Interviewer: A loop phenylalanine, right beside a tryptophan, marks this site on Protease synthase and sporulation negative regulatory protein PAI 1, from Bacillota.

The target is: MDIKIISSENRNQINEFIMSHWFSTDMVVRGEIVDMRLIDGFVMYDNEEIIGLVTYRVKASECEIMSLDSLMERQGIGTVLLNKVIEVARGENCSKVKIITTNDNINALGFYQQRGFDMVNLYHNALNDSRKLKPSIPLVGDFGIPLMHEIEFEMNLDK

The starting nanobody is: EVQLVESGGGLVQPGGSLTLSCAASGSISSFNVMAWYRQAPGKKRELVAGISRTGKTRYMDSVKGRFTISRDNAKNSVYLQMNSLRAEDTAVYYCTAIRKNYRGLDSEEYWGQGTLVTVSS

Modelled complex:
Amino acid sequence: MDIKIISSENRNQINEFIMSHWFSTDMVVRGEIVDMRLIDGFVMYDNEEIIGLVTYRVKASECEIMSLDSLMERQGIGTVLLNKVIEVARGENCSKVKIITTNDNINALGFYQQRGFDMVNLYHNALNDSRKLKPSIPLVGDFGIPLMHEIEFEMNLDK
Amino acid sequence: EVQLVESGGGLVQPGGSLTLSCAASGSISSFNVMAWYRQAPGKKRELVAGISRTGKTRYMDSVKGRFTISRDNAKNSVYLQMNSLRAEDTAVYYCTAIRKNYRGLDSEEYWGQGTLVTVSS
Repeated sequence: MDIKIISSENRNQINEFIMSHWFSTDMVVRGEIVDMRLIDGFVMYDNEEIIGLVTYRVKASECEIMSLDSLMERQGIGTVLLNKVIEVARGENCSKVKIITTNDNINALGFYQQRGFDMVNLYHNALNDSRKLKPSIPLVGDFGIPLMHEIEFEMNLDK
Repeated sequence: EVQLVESGGGLVQPGGSLTLSCAASGSISSFNVMAWYRQAPGKKRELVAGISRTGKTRYMDSVKGRFTISRDNAKNSVYLQMNSLRAEDTAVYYCTAIRKNYRGLDSEEYWGQGTLVTVSS
């Protein structure tokens, strides 16, 4: 199990991974179209296969996790990748780490709150506007839950 | 948990055709990607073809124009039509399915046991 920073040496492989798992290289976050091929992050390998990927942006002393993708959930891959980003955020003197997910992602709600994130905003019906920019966003998400809202989580790094 | 079972492999002459089938034990409508991978002896596993929930397709360069992936949600099945087969297409072919919810934390990835395709005269 090996963690590497995303760099010019592995960018093509990571872009192929994103295409094979998402069939898309963009996503919409709070009304912004984000090209996932251009974002900093960490990749985790097992025997030269990608088993996890985290992407983030640092902007105005805030670190935002843009995506977290873990293929072997029970092995703690998500936690390891999350901690690498928190480490970067502290090294950059960020005041917070944040992530925005959707209302149907029940496992994400538990995952982030168990790891020191607090639920700080609900953006009611935000996906209605997101679908204007990316119509392929499904109407129904996990567990048959209507995919409607964005939920913002935040870990305060001050102190 | 979803199980994937491939069928339709076998021995075929160069220039021949085969249709691979992948039957899922449950609904496939929630999977973002259904795909076929292949692995020849001594080689890395490679993506052959993929199909999204909305029907967008992607093919490796060497199979474009020869292979067609399709998805039938009503039958919970995915197919790979392989035409103009060549010796280098000889491999074990695996059906795969990926469920990743929009902005979801984890991907669920399912693999079949594989079906052997041998292209030989």

Numbering runs sequentially along each chain. What is the evidence, and how do the two meet?

Designer: Every structure and binding effect here is computed by a prediction model, not measured. The binder's CDR1 and CDR2 loops gather around that target phenylalanine, Phe23, while CDR3 reaches past the target's Trp22 toward its Asp69 and Thr102.

Interviewer: True or false: changing the binder's glycine 50 to glutamate, arginine 103 to glutamate and serine 107 to aspartate boosts affinity.

Designer: False; predicted affinity falls sharply. Binder Arg103 originally pairs with target Glu150, and binder Ser107 hydrogen-bonds to target Asp69. Acids facing acids may repel, but this candidate has no reliable placement, so no single change can be blamed.

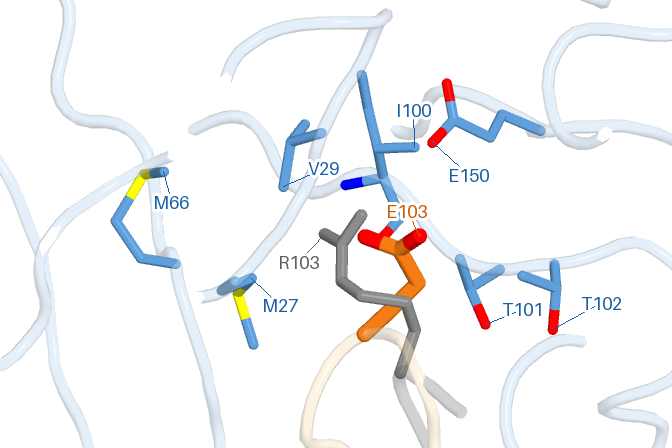
Arginine 103 to glutamate, old side chain gray and new orange, with target Met27, Thr102 and Glu150 in blue. In every panel, a dashed line is a polar contact in that particular model; the discussion ignores those that don't recur across predictions.

Interviewer: Can you tell me whether glycine 50 to isoleucine, arginine 103 to tyrosine and leucine 105 to alanine improve or worsen binding?

Designer: They greatly worsen predicted binding. The binder gives up Arg103's charge and most of the side chain resting on target Leu68 and Phe111. Either could matter, as could the new bulk at binder position 50, but the complex is too uncertain to say.

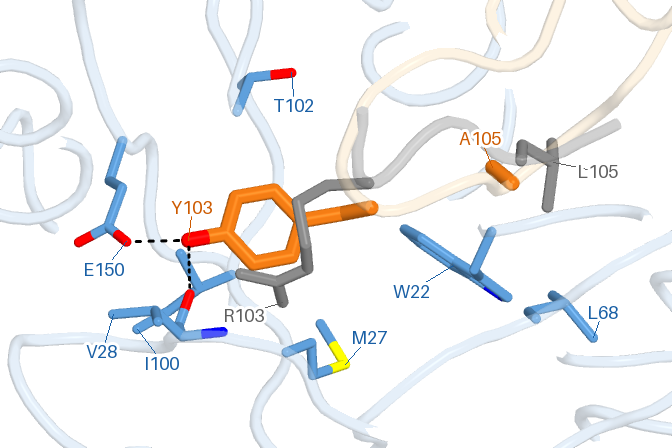
Arginine 103 to tyrosine and leucine 105 to alanine, with target Met27, Leu68 and Glu150.

Interviewer: If serine 107 to phenylalanine is the only difference, does binding stay the same?

Designer: No, it is predicted to increase. Serine's hydrogen bond to target Asp69 goes, but the ring lies against the target's Phe17, His21 and Asp69 through Leu71. The backbone keeps its bond to target Ser70 and adds one to Met72. Covering this partly nonpolar patch seems worth more than the lost bond. This candidate becomes the current lead.

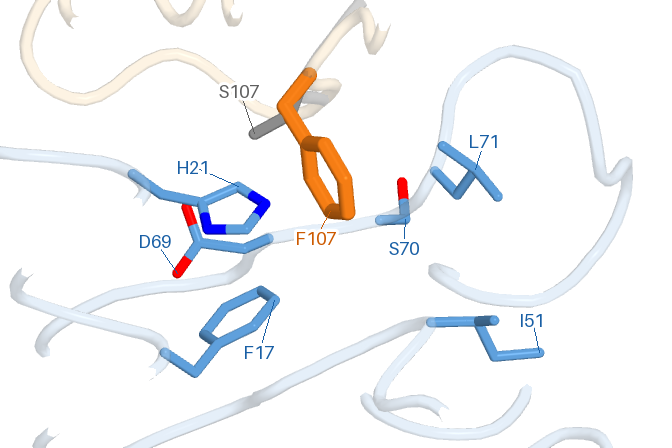
Serine 107 to phenylalanine, with target Phe17, His21, Asp69 and Leu71.

Interviewer: True or false: serine 52 to valine, tyrosine 102 to histidine and leucine 105 to isoleucine raise affinity.

Designer: False; modelled affinity drops steeply. Binder Val52 still meets target Phe23, and binder Ile105 keeps leucine's partners. The smaller His102, however, loses tyrosine's hydrogen bond to the backbone of target Val28 and its packing against target Leu127 and Pro138. Binder Arg58 also loses its salt bridge to target Glu16. Those losses are plausible causes.

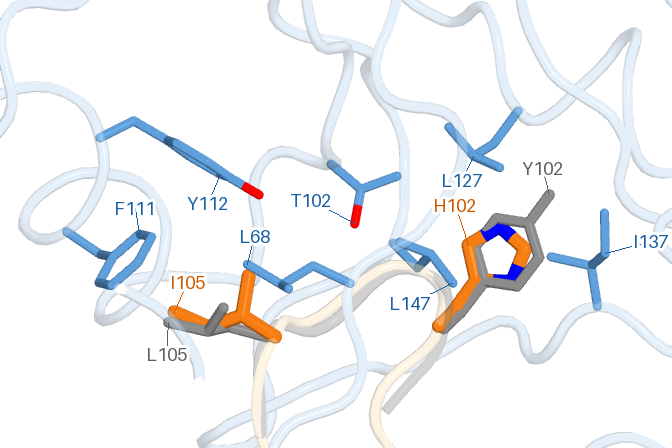
Tyrosine 102 to histidine and leucine 105 to isoleucine, with target Leu68, Phe111, Leu127 and Ile137.

Interviewer: Do threonine 57 to phenylalanine, leucine 105 to glycine and phenylalanine 107 to tryptophan improve or worsen binding?

Designer: They improve it in the prediction. Binder Trp107 leaves target His21 but extends to the target's Trp22, Ile51 and Gly52. Binder Gly105 trades side-chain packing for a backbone hydrogen bond to target Leu68, perhaps because glycine lets the loop settle closer. Binder Phe57, like threonine, only grazes target Phe23. The credit cannot be divided, and all three changes enter the current lead.

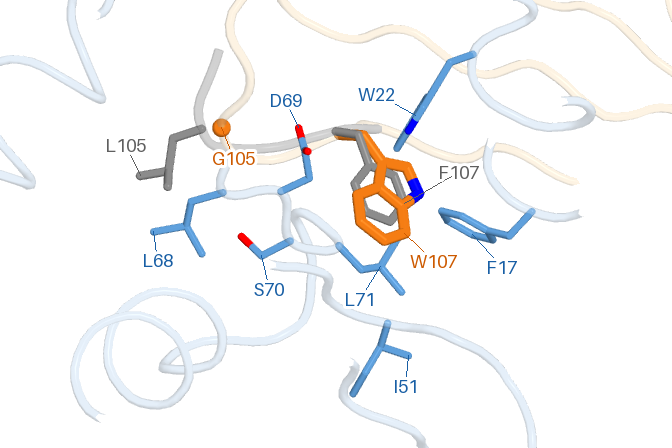
Phenylalanine 107 to tryptophan and leucine 105 to glycine, with target Phe17, Trp22, Ile51 and Leu68.

Interviewer: With phenylalanine 57 to threonine, lysine 100 to asparagine and tryptophan 107 to serine, does binding remain the same?

Designer: No, computed binding decreases greatly. Binder Lys100's salt bridge to target Asp69 gives way to a hydrogen bond with the backbone of target His21. Binder Ser107 bonds to Asp69 but cannot cover the surface tryptophan does. The polar replacements probably fail to repay the lost charge and packing.

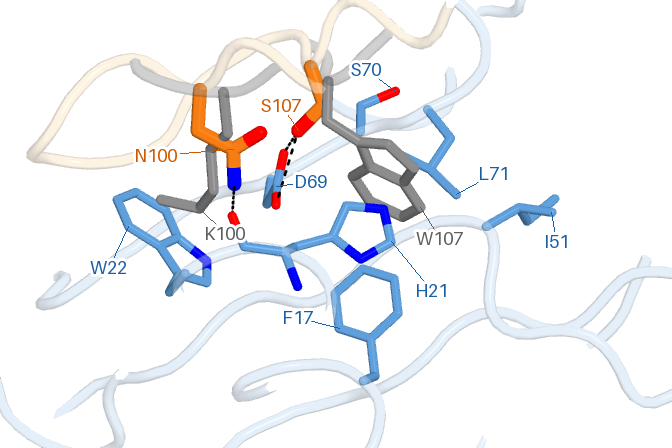
Tryptophan 107 to serine and lysine 100 to asparagine, with target His21, Trp22 and Asp69.

Interviewer: True or false: glycine 50 to asparagine, asparagine 101 to phenylalanine and tyrosine 102 to arginine boost affinity.

Designer: False; expected affinity is far lower. Binder Phe101 cannot reproduce asparagine's hydrogen bonds to target Asp104, Asn105 and Asp142. Binder Arg102 leaves the target's Met27, Ile137 and Leu147, a greasy surface likely better suited to a ring. Binder Lys100 also switches from target Asp69 to Asp142, suggesting a wider disturbance of CDR3.

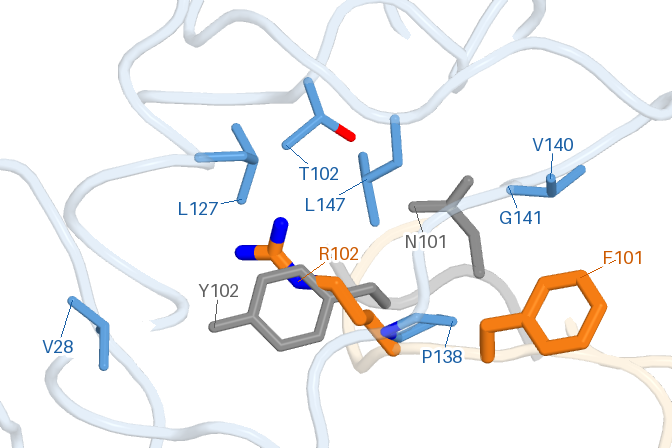
Tyrosine 102 to arginine and asparagine 101 to phenylalanine, with target Val28, Pro138 and Leu147.

Interviewer: Do lysine 100 to asparagine, asparagine 101 to serine and tryptophan 107 to serine help or hurt?

Designer: They hurt predicted binding badly. The salt bridge to target Asp69 and the tryptophan's packing again vanish together. The shorter binder Ser101 holds target Asp142 but no longer bonds to its Asp104 or Asn105, which may add to the cost.

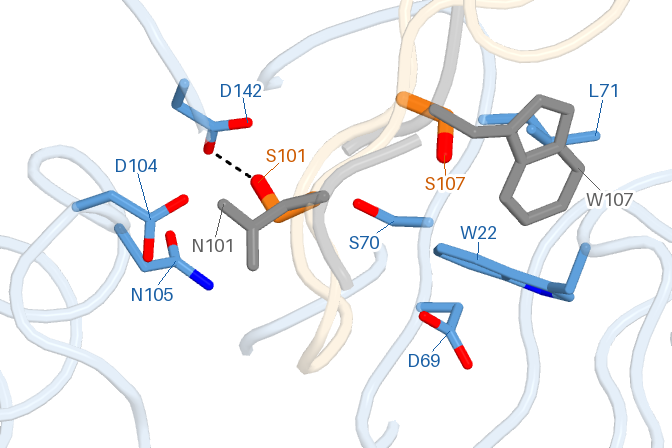
Tryptophan 107 to serine and asparagine 101 to serine, with target Trp22, Asp104, Asn105 and Asp142.

Interviewer: If isoleucine 51 to tryptophan, arginine 103 to leucine and glycine 104 to valine are the only differences, is binding unchanged?

Designer: No, it falls a long way in the model. Binder position 51 stays peripheral. Binder Leu103 cannot make arginine's hydrogen bond to the backbone of target Ile100. Binder Val104 gains packing against target Leu68, Ile99 and Tyr112, yet binder Trp107 loses touch with target Trp22. Added bulk may unseat neighbouring parts of the loop.

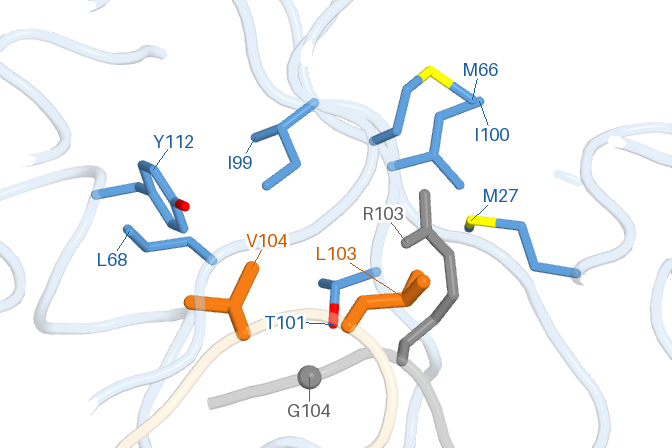
Arginine 103 to leucine and glycine 104 to valine, with target Met27, Leu68, Ile100 and Tyr112.

Interviewer: True or false: glycine 50 to glutamate, arginine 53 to lysine and isoleucine 98 to arginine strengthen binding.

Designer: False; predicted binding is much weaker, with no dependable arrangement to inspect. In the current lead, binder Ile98 rests against target His21, while binder Gly50 and Arg53 hardly reach the target. Long charged side chains at 50 and 98 might fit poorly, but that is conjecture.

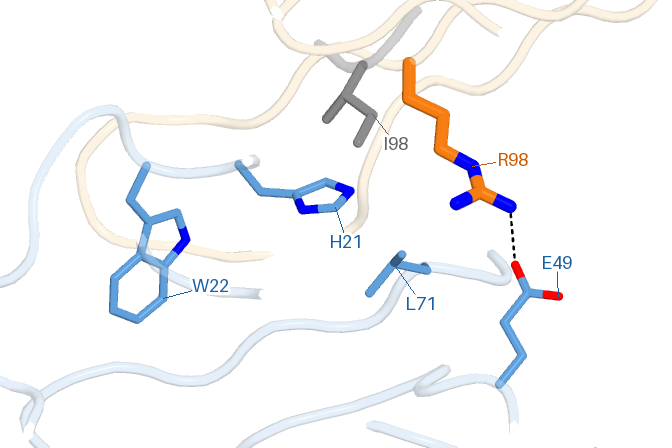
Isoleucine 98 to arginine, with target His21 and Trp22.

Interviewer: Can you tell me whether glycine 50 to lysine alone improves or worsens binding?

Designer: It severely worsens modelled binding. Where glycine just brushes target Phe23, lysine leans on the target's Ser20 and Phe23 and bonds to its Met19 backbone. However, binder Arg58 loses its salt bridge to target Glu16. Every replacement of Gly50 so far accompanies a large decline, so I suspect there is little room for a side chain.

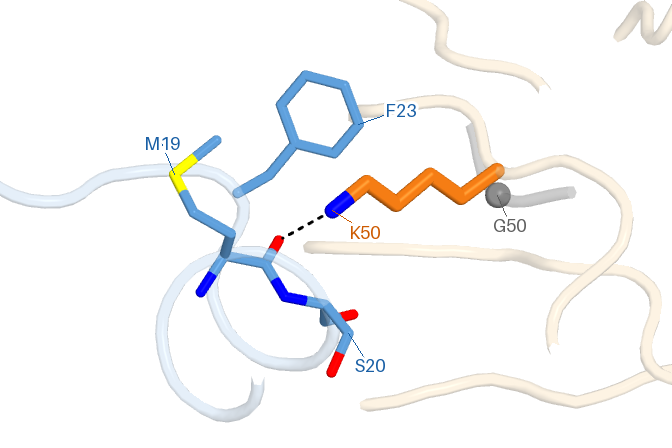
Glycine 50 to lysine, with target Met19, Ser20 and Phe23.

Interviewer: With isoleucine 51 to leucine, arginine 58 to glutamine and asparagine 101 to histidine, does binding remain the same?

Designer: Yes, it is predicted to stay about level, so the current lead stands. Binder Leu51 remains marginal, and binder His101 keeps hydrogen bonds to target Asp104 and Asn105 while exchanging the one to Asp142 for Thr102. Binder Gln58 still touches target Phe23 but gives up the Glu16 salt bridge, which therefore seems dispensable or compensated here.

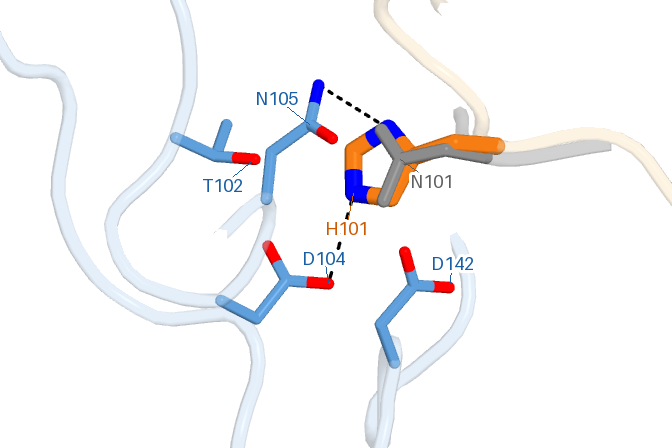
Asparagine 101 to histidine, with target Thr102, Asp104, Asn105 and Asp142.

Interviewer: True or false: lysine 100 to asparagine, aspartate 106 to leucine and tryptophan 107 to serine raise affinity.

Designer: False; computed affinity plunges. The binder shifts, with Leu106 meeting target Leu68, Asn107 and Phe111 instead of aspartate's partners, Ser70 and Met72. That new packing apparently cannot offset losing the tryptophan's contacts and the salt bridge to target Asp69.

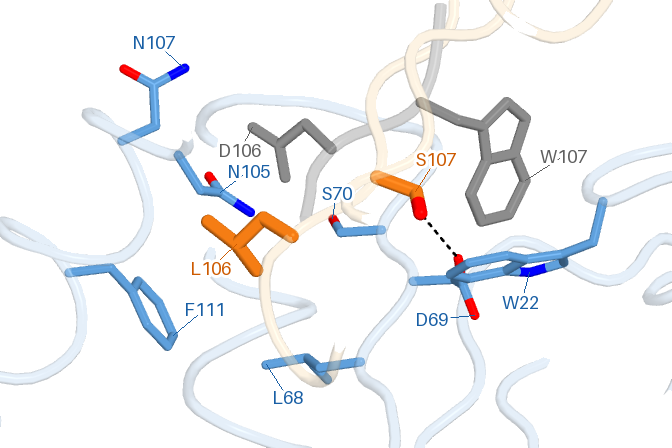
Tryptophan 107 to serine and aspartate 106 to leucine, with target Leu68, Asp69 and Phe111.

Interviewer: Does tryptophan 107 to isoleucine by itself improve or worsen binding?

Designer: It worsens predicted binding. Isoleucine retains the backbone bonds to target Ser70 and Met72 and still touches its Phe17 and Leu71, but misses the target's Trp22, Ile51 and Gly52. This suggests that the ring's reach matters beyond simply being nonpolar.

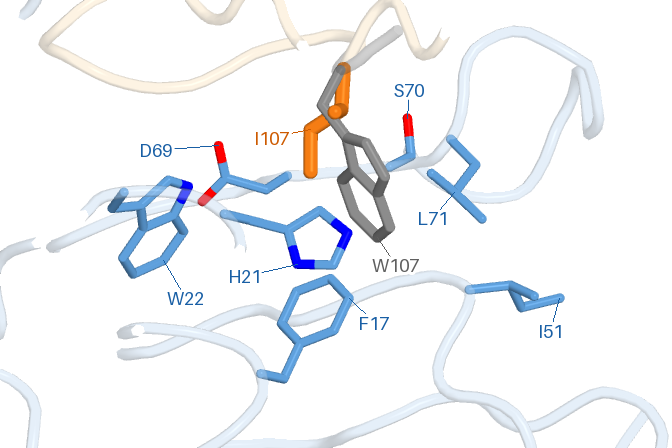
Tryptophan 107 to isoleucine, with target Phe17, Trp22, Ile51 and Leu71.

Interviewer: Given valine 33 to serine, phenylalanine 57 to methionine and isoleucine 98 to asparagine, does binding hold steady?

Designer: No, it is expected to decrease. Binder Ser33 gains hydrogen bonds to the backbone of target Ser20 and His21 but loses valine's contact with Trp22. Binder Met57 stays at the edge, and binder Asn98 still meets target His21. Polar side chains may suit this aromatic patch less well.

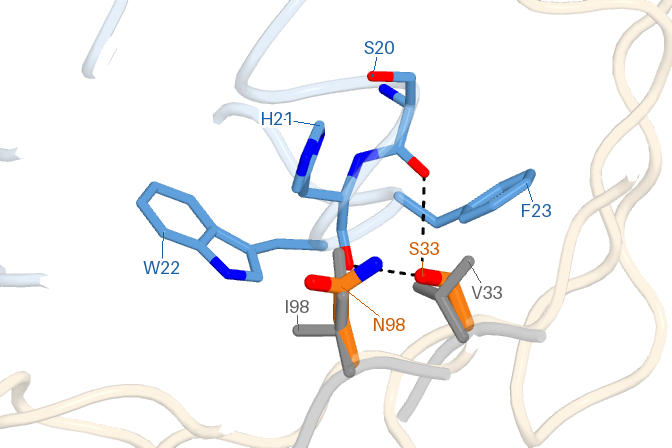
Valine 33 to serine and isoleucine 98 to asparagine, with target Ser20, His21, Trp22 and Phe23.

Interviewer: True or false: isoleucine 98 to asparagine alone boosts affinity.

Designer: False; predicted affinity goes down. Both side chains touch target His21, and the binder gains contacts elsewhere, so contacts do not explain the decline. One possibility is that shielding a polar amide from water carries a cost.

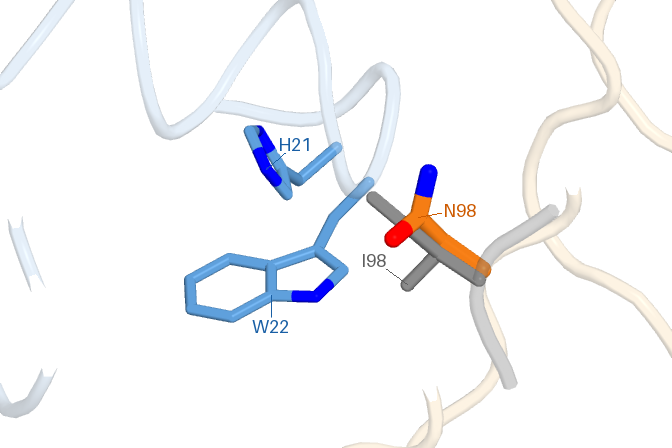
Isoleucine 98 to asparagine, with target His21 and Trp22.

Interviewer: Which candidate comes out best overall?

Designer: The one carrying threonine 57 to phenylalanine, leucine 105 to glycine and serine 107 to tryptophan. Its predicted binding is far better than the starting nanobody's, though confidence in its interface is moderate.

Its sequence is: EVQLVESGGGLVQPGGSLTLSCAASGSISSFNVMAWYRQAPGKKRELVAGISRTGKFRYMDSVKGRFTISRDNAKNSVYLQMNSLRAEDTAVYYCTAIRKNYRGGDWEEYWGQGTLVTVSS

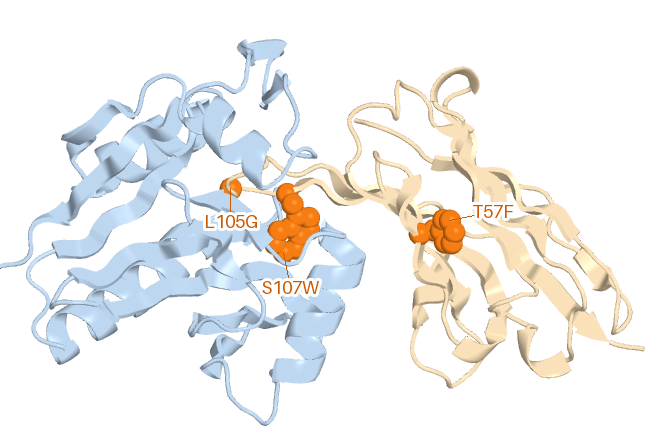
The whole final complex, target pale blue and binder pale orange, with side chains that differ from the start as orange spheres.

Interviewer: What does this target want from a binder?

Designer: The predictions favor a large aromatic at binder position 107, reaching target Phe17, Trp22 and Ile51, while the loop's backbone bonds to target Leu68, Ser70 and Met72. Single changes also support keeping the binder's tiny Gly50 and nonpolar Ile98. Its Gly105 and Phe57 belong to the best candidate, but their separate contributions are unknown.

Grouped changes more tentatively favor a positive charge at binder position 100 facing target Asp69, a hydrogen-bonding asparagine or histidine at 101, tyrosine at 102, arginine at 103, glycine at 104 and valine at 33. The predictions argue against shrinking 107, adding bulk at 50 or making 98 polar, even when such changes bring new contacts.